The target here is ribosomal protein S18-alanine N-acetyltransferase from Sneathiella, or possibly one domain of it, and the starting design is a 63-residue helical minibinder. All the structures below, and every gain, loss or tie in binding, are computed estimates rather than measurements.

Target sequence: MRLSHDYLTEETAAPVIAVLHQACFDPGWSEADFKSLLSVPGGLIQITSLDHAPIGFCFYRLVADEAEIITIGVLPEYRNRTVGARLLEKGQEKLAGLNIKTLFLEVSETNLSAQKLYENMGFSVTGRRKNYYTEAAEKVDALIMGKTLNSNNFH

Starting binder: MSRFRSFFRRFRIFYRLYQSLRASGRLRGGLTADDEAAIRAYARMRNLSPEDVEELLAFFRSQ

Computed backbone of the complex, before any changes:
């Protein structure tokens, strides 16, 4: 399986990530949404492709030496593979190369598969926000997870 | 508890968007249409009520 990764900051990336986002989320973000997000400095789009066909994405917000995963997805037919882990590994390599020291994300307390993936990638829980999400008319907590990035670990 | 800290306890995902706008100087002149659209995109991701969206925009405009 040959994966490639592109890192984009310009609005020309908006069409591709919008298609991927809408395939992963309902409702998904539009092309116009991503153009607006990219107009604010510090946005970084990662597109992961299999044999030149886009199959996954991540949108990061970078400020100072910190970054946050704002939204991340892999097309449904590729989720039972290591694509998510490889996407995150390559994203962390890119962020470390940009001198990002800490990567954060949010995850619903009920999303156990995503939590396991992040733990296996070296993220740990650094906080919890009570009743942060509404899922099916129920309030659920958000977990805040963080990872310290070290450029030497990518040798 | 300060209103700033309390605000981002409720609206945590918006904190780095706020930092990005502040660091780039865009909050001083008021929000552009693109800045407002970015805030609204984040709000839709969290399925925020219209009242919460109005509170977010008022906060960002007041900075």
């Amino acid at each position: 399986m040959r994966l490639s990764h592109d890192y984009l900051t310009e609005e020309t990336a908006a069409p591709v990530i919008a298609v991927l986002h809408q395939a992963c989320f309902d409702p998904g973000w539009s092309e116009a949404d991503f153009k607006s997000l990219l107009s604010v400095p510090g946005g970084l789009i990662q597109i992961t492709s299999l044999d030149h066909a886009p199959i996954g994405f991540c949108f990061y917000r970078l400020v100072a030496d910190e970054a946050e995963i704002i939204t991340i997805g892999v097309l449904p037919e590729y989720r039972n593979r290591t694509v998510g882990a490889r996407l995150l590994e390559k994203g962390q390599e890119k962020l470390a190369g940009l001198n990002i020291k800490t990567l954060f994300l949010e995850v619903s307390e009920t999303n156990l598969s995503a939590q396991k993936l992040y733990e296996n990638m070296g993220f740990s829980v650094t906080g919890r926000r009570k009743n942060y999400y509404t899922e099916a008319a129920e309030k659920v907590d958000a977990l805040i997870m963080g990872k310290t990035l070290n450029s030497n670990n990518f040798h | 508890m300060s209103r700033f800290r309390s605000f981002f306890r409720r609206f945590r995902i918006f904190y780095r968007l706020y930092q990005s706008l502040r660091a780039s100087g865009r909050l001083r002149g008021g929000l552009t249409a693109d800045d407002e659209a970015a805030i609204r995109a984040y709000a839709r991701m969290r399925n925020l009520s219209p009242e919460d969206v109005e509170e977010l925009l008022a906060f960002f405009r007041s900075q």

The binder's second helix lies against the target's strands, where Glu66, Glu68 and Glu106 meet its arginines, and runs on to the target's loop at Val40 and Pro41. Its third helix faces the target's Trp29, Asp33 and Leu37. Each variant is made from the best design so far, the parent, and compared with it.

The first variant swaps Leu17 to Met and Arg46 to Phe. Leu17, in helix 2, rests on the target's Val40, while Arg46, in helix 3, forms a salt bridge with Glu106 and lies against Tyr132 and Tyr133. Would the modelled binder hold on more firmly?

Result: No, far less firmly. No reliable bound arrangement emerges. Phenylalanine cannot replace the charge pairing with Glu106, a plausible cause, though the swap at 17 may share the blame.

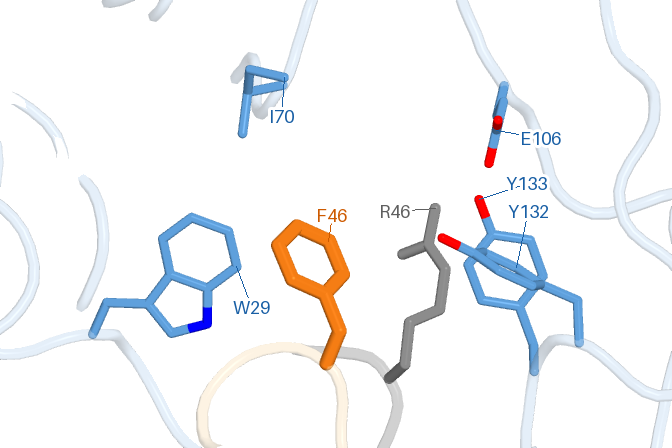
Arg46 to Phe near the target's Glu106, Tyr132 and Tyr133, with the old side chain gray, the new one orange and target residues blue. Dashes in these pictures mark polar contacts in a single prediction; only those that persist from model to model count as bonds in the text.

Next come Arg26 to Trp and Asp34 to Ser. From a binder loop, Arg26 hydrogen-bonds to the backbone of the target's Ser39. Asp34, in helix 3, only grazes Ser36 and Ser39. Is this variant predicted to bind worse?

Result: Yes, much worse. The model cannot place it with confidence. A rigid tryptophan probably cannot reach the backbone as arginine does, but the two swaps are not separated.

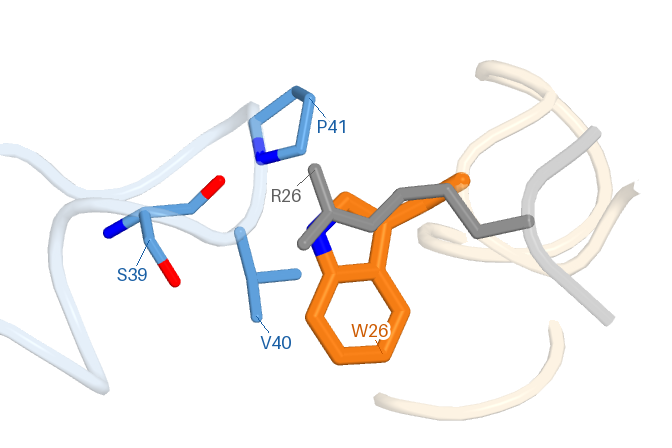
Arg26 to Trp, laid onto the parent's pose, beside the target's Ser39, Val40 and Pro41.

In helix 2, Ile13 makes a backbone hydrogen bond to the target's Tyr132, and Arg16 pairs with Glu66 and Glu68 while touching Phe104. Do Ile13 to Tyr and Arg16 to Leu make the computed complex less stable?

Result: Yes, far less stable, with no trustworthy pose. Leucine would leave the glutamates without their positive partner, and tyrosine may be too bulky at 13. Either could be responsible.

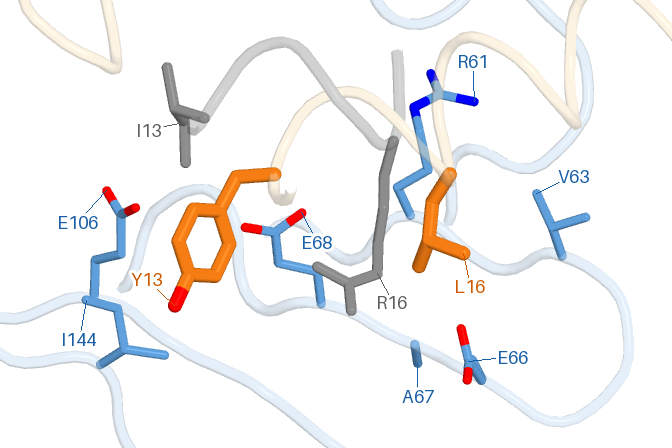
Arg16 to Leu and Ile13 to Tyr, with target residues including Arg61, Glu66, Glu68 and Glu106.

Ala37, in the binder's helix 3, just brushes the target's Ser36. What is the expected effect of Ala37 to Glu?

Result: It is expected to diminish binding. The glutamate lies against Ser36 but comes close to the target's Asp33, and the like charges probably repel in this pose. A few contacts appear elsewhere, while the binder's Ala38 loses Leu37 and its Ala41 loses a backbone hydrogen bond to Trp29.

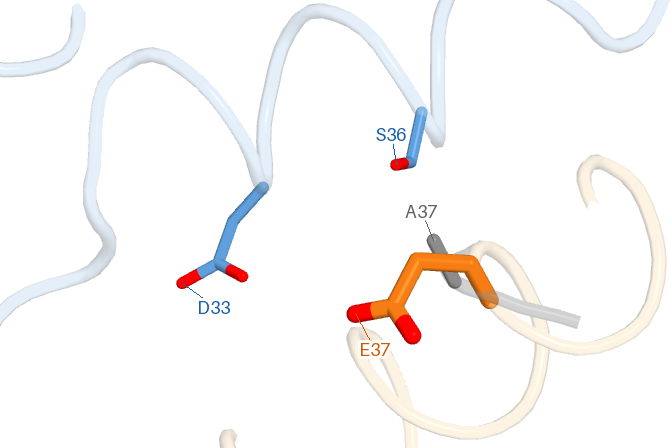
Ala37 to Glu beside the target's Asp33 and Ser36.

That same Ala41 sits against the target's Trp29 and Asp33 in the parent, and Leu17 sits on Val40. Do Leu17 to Ile and Ala41 to Thr reduce predicted binding?

Result: No, they increase it, and this variant becomes the parent. Thr41 gives up Trp29 but nestles against Asp33, Ser36 and Leu37 and hydrogen-bonds to Ser36. Ile17 only skims Val40 and Arg61. Elsewhere, the binder's Ile13 reaches Ile70, Arg16 reaches Val63 and Ser20 hydrogen-bonds to Arg61, while Ala38 loses Leu37 and Tyr42 loses Ile70. Threonine's hydroxyl and methyl seem suited to this partly polar patch, but the credit belongs to the pair.

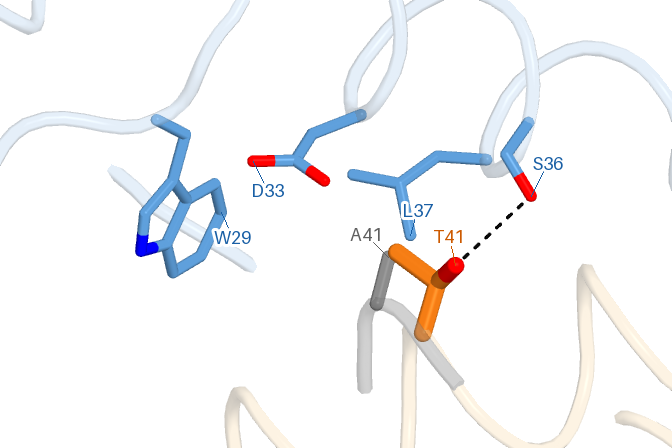
Ala41 to Thr among the target's Trp29, Asp33, Ser36 and Leu37.

In the new parent, the binder's Asp34 has no consistent contact with the target. Would Asp34 to Lys give a firmer predicted hold?

Result: No, about as firm as before, so the parent stays. Lysine merely grazes the target's Ser39, and the position is probably too peripheral for its charge to matter.

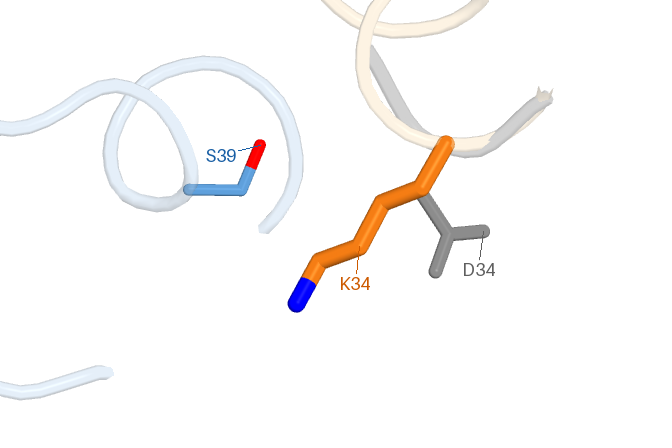
Asp34 to Lys near the target's Ser39.

Met45, in helix 3, fits against the target's Trp29, Asp33 and Leu37. Is the Met45 to Arg variant expected to bind worse?

Result: Yes, far worse, and no convincing pose is found. Although Asp33 is nearby, the tryptophan and leucine make this a largely greasy spot, where burying a charge is likely to be costly.

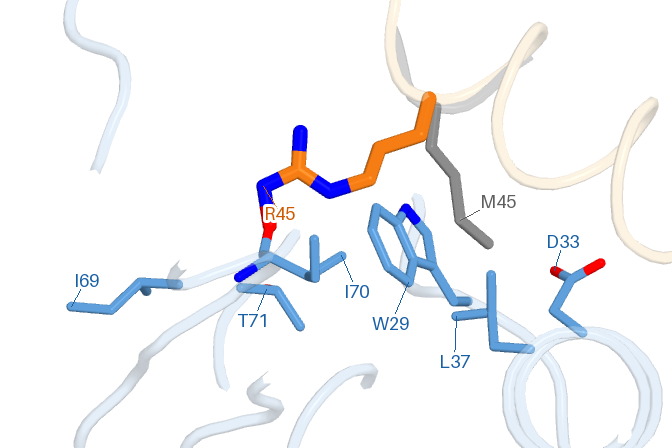
Met45 to Arg, with target residues including Trp29, Asp33, Leu37 and Ile70.

The binder's Arg12 began with a salt bridge to the target's Glu68 and Glu106, but in the current parent it hardly does more than brush Phe104. Does Arg12 to Lys make the modelled association less stable?

Result: No, stability is about the same, and the swap is not kept. Lysine makes only glancing contact with Arg129. One long, loosely engaged cation seems as good as another here.

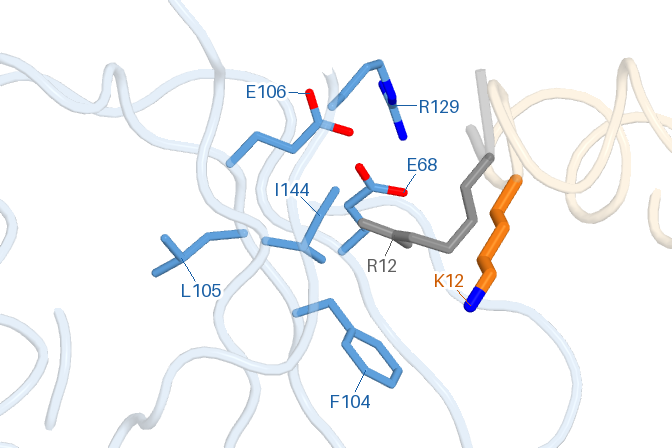
Arg12 to Lys near the target's Glu68, Phe104, Glu106 and Arg129.

Staying with that arginine at the start of helix 2, what is the expected effect of Arg12 to Pro?

Result: It is expected to enhance binding, and the swap is carried forward. Pro12 settles against the target's Ile144. A compact nonpolar ring plausibly suits that neighbor better than arginine or lysine does, and proline is often comfortable in a helix's first turn.

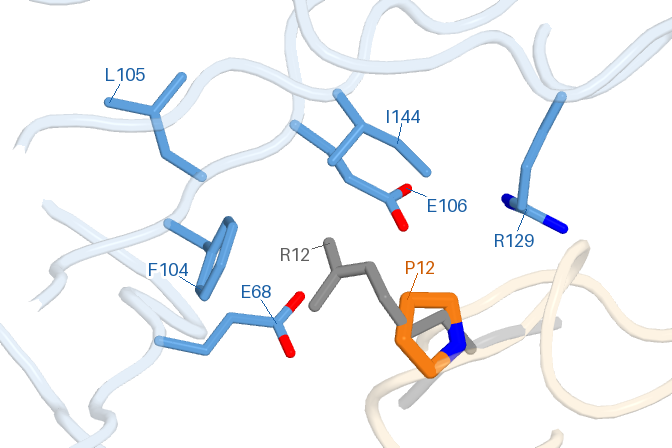
Arg12 to Pro near the target's Phe104, Glu106, Arg129 and Ile144.

Back in helix 3, Met45 still lies on the target's Trp29, Asp33 and Leu37. Does Met45 to Leu reduce computed binding?

Result: No, it increases it, giving a new parent. Leucine keeps the same neighbors, while the binder's Ile13 gains Arg61 and Thr41 loses Leu37. The contacts alone do not explain the gain. Leucine may fill the spot with less flexibility to lose than methionine, while staying nonpolar, unlike arginine.

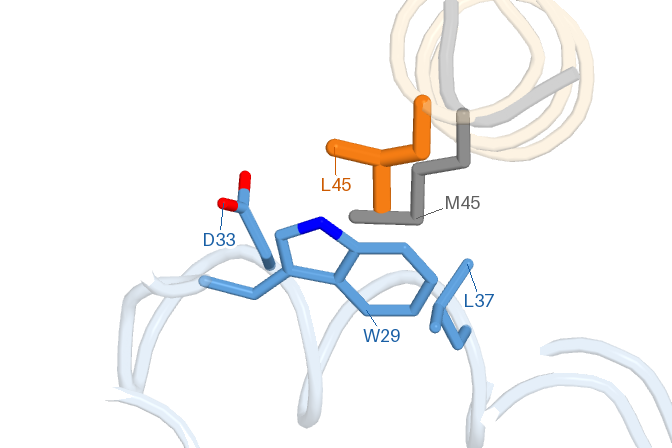
Met45 to Leu against the target's Trp29, Asp33 and Leu37.

Arg10, in helix 1, lightly touches the target's Arg129. Would Arg10 to Asp make the modelled binder hold more firmly?

Result: No, less firmly. Aspartate also makes only slight contact with Arg129. The binder's Arg46 no longer sits near that like charge, which ought to help, so the contacts do not account for the loss.

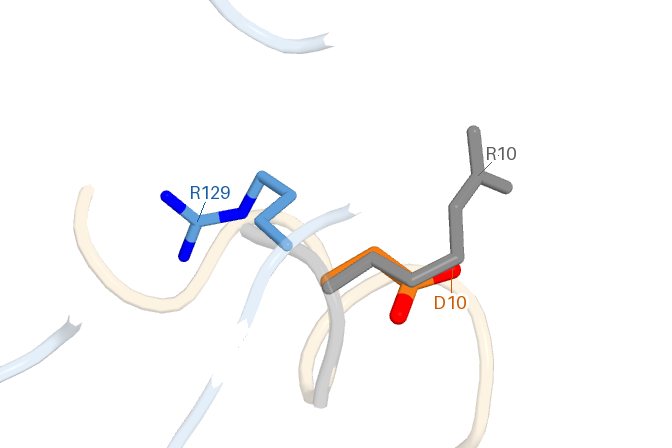
Arg10 to Asp near the target's Arg129.

The binder's Ala37 still only skims the target's Ser36. On this parent, is Ala37 to Glu predicted to bind worse?

Result: No, about equally, and the alanine stays. This time the glutamate just grazes Ser36, with no close approach to Asp33. Its earlier cost probably depended on how that parent sat.

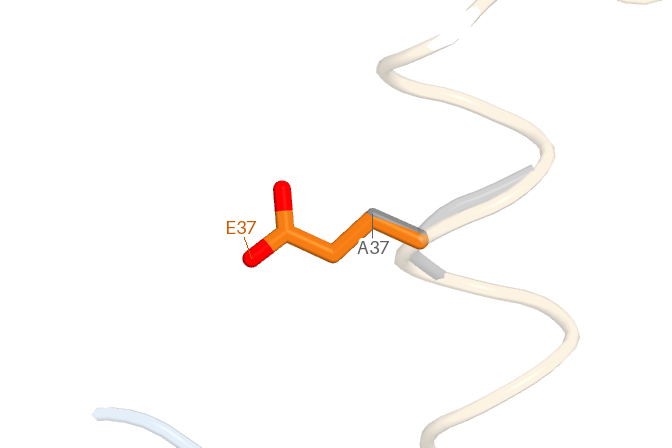
Ala37 to Glu, with no target residue close enough to be drawn.

Now Arg10 to Asp is paired with Ser24 to Ala. Arg10 brushes the target's Arg129, and Ser24, in helix 2, rests on Pro41. Is the computed association less stable?

Result: Yes, less stable. Asp10 forms a backbone hydrogen bond with Arg129, and Ala24 largely loses touch with Pro41. Since Asp10 is unfavorable on its own, the drop cannot be pinned on the alanine.

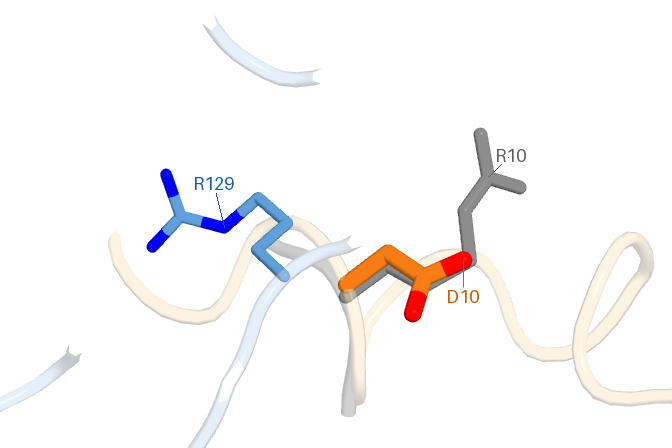
Arg10 to Asp beside the target's Arg129.

The loop residue Arg26 still hydrogen-bonds to the backbone of the target's Ser39. What is the expected effect of Arg26 to Leu?

Result: It is expected to diminish binding sharply. Leucine leans on Pro41 but its side chain cannot hydrogen-bond. The binder's Ile13 also loses Glu68, and new contacts from Arg9 to Arg129 and Ile17 to Val40 do not compensate. This lone swap suggests that the bond to Ser39 is an anchor, which also fits the tryptophan variant.

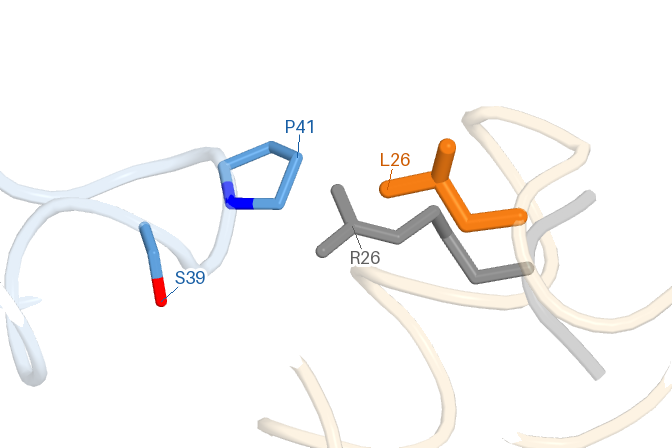
Arg26 to Leu beside the target's Ser39 and Pro41.

In this parent, Arg46 bridges the target's Glu68 and Glu106 and lies near the like-charged Arg129, which Arg10 brushes. Do Arg10 to Asp and Arg46 to Lys reduce predicted binding?

Result: Yes, they reduce it. Asp10 again makes a backbone hydrogen bond with Arg129, and Lys46 keeps Glu106 but drops Glu68. Arginine's broad head may span the acids better, though Asp10 alone could explain the decline.

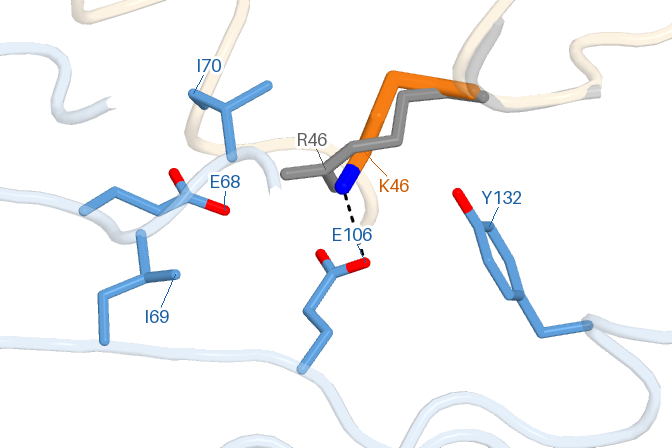
Arg46 to Lys, with target residues including Glu68, Glu106 and Tyr132.

The binder's Ile13 sits snugly against the target's Arg61, Glu68 and Ile70, and Arg46 pairs with Glu68 and Glu106. Would Ile13 to Ala with Arg46 to Lys give a firmer predicted hold?

Result: No, a far weaker one. Ala13 only grazes Glu68, Glu106 and Tyr132, while Lys46 pairs with Glu106 and touches Tyr132. The binder's Arg16 gains Arg61, but Tyr42 loses Val40 and its hydrogen bond to Leu37's backbone. The previous Lys46 variant suffers less, hinting that isoleucine's bulk matters, although neither swap is tested alone.

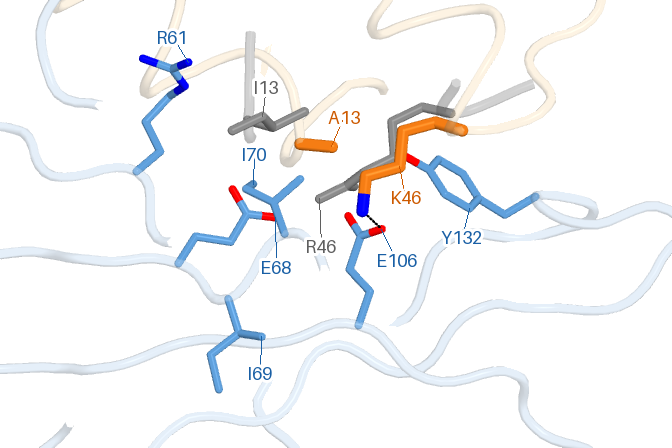
Arg46 to Lys and Ile13 to Ala, with target residues including Arg61, Glu68, Ile70 and Glu106.

The best design overall carries Arg12 to Pro, Leu17 to Ile, Ala41 to Thr and Met45 to Leu. It is predicted to bind far better than the start, with a confidently modelled interface.

Final binder: MSRFRSFFRRFPIFYRIYQSLRASGRLRGGLTADDEAAIRTYARLRNLSPEDVEELLAFFRSQ

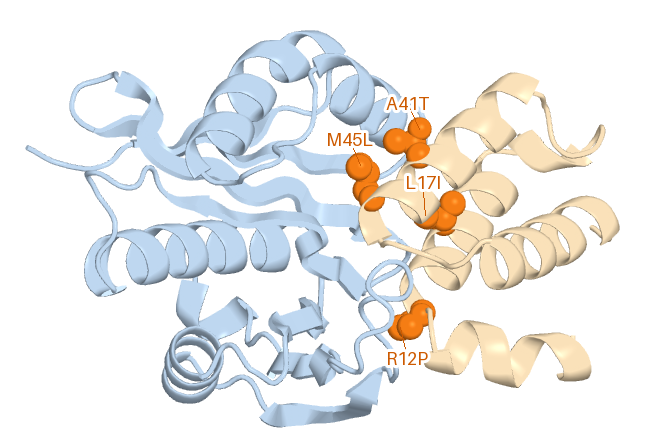
The whole final complex, with the target pale blue, the binder pale orange and the side chains that differ from the start as orange spheres.

For this target, the predictions favor arginines facing the acidic strands: binder position 16 against Glu66 and Glu68, and position 46 against Glu68 and Glu106, though neither is changed in isolation. They also favor arginine at 26, reaching the backbone of Ser39. Nonpolar side chains suit the spots in between, with leucine at 45 on Trp29 and Leu37, proline at 12 near Ile144, and probably isoleucine at 13 on Ile70. Threonine at 41, adopted together with isoleucine at 17, offers a hydroxyl to Ser36. The binder's Ser20 and Tyr42 hydrogen-bond to Arg61, and its Arg44 pairs with Asp33, though these positions are untested.

The predictions argue against a charge at 45, a greasy replacement at 26, aspartate at 10, and an acid at 37 if it would approach the target's Asp33. Position 34, at the rim, looks tolerant of either charge.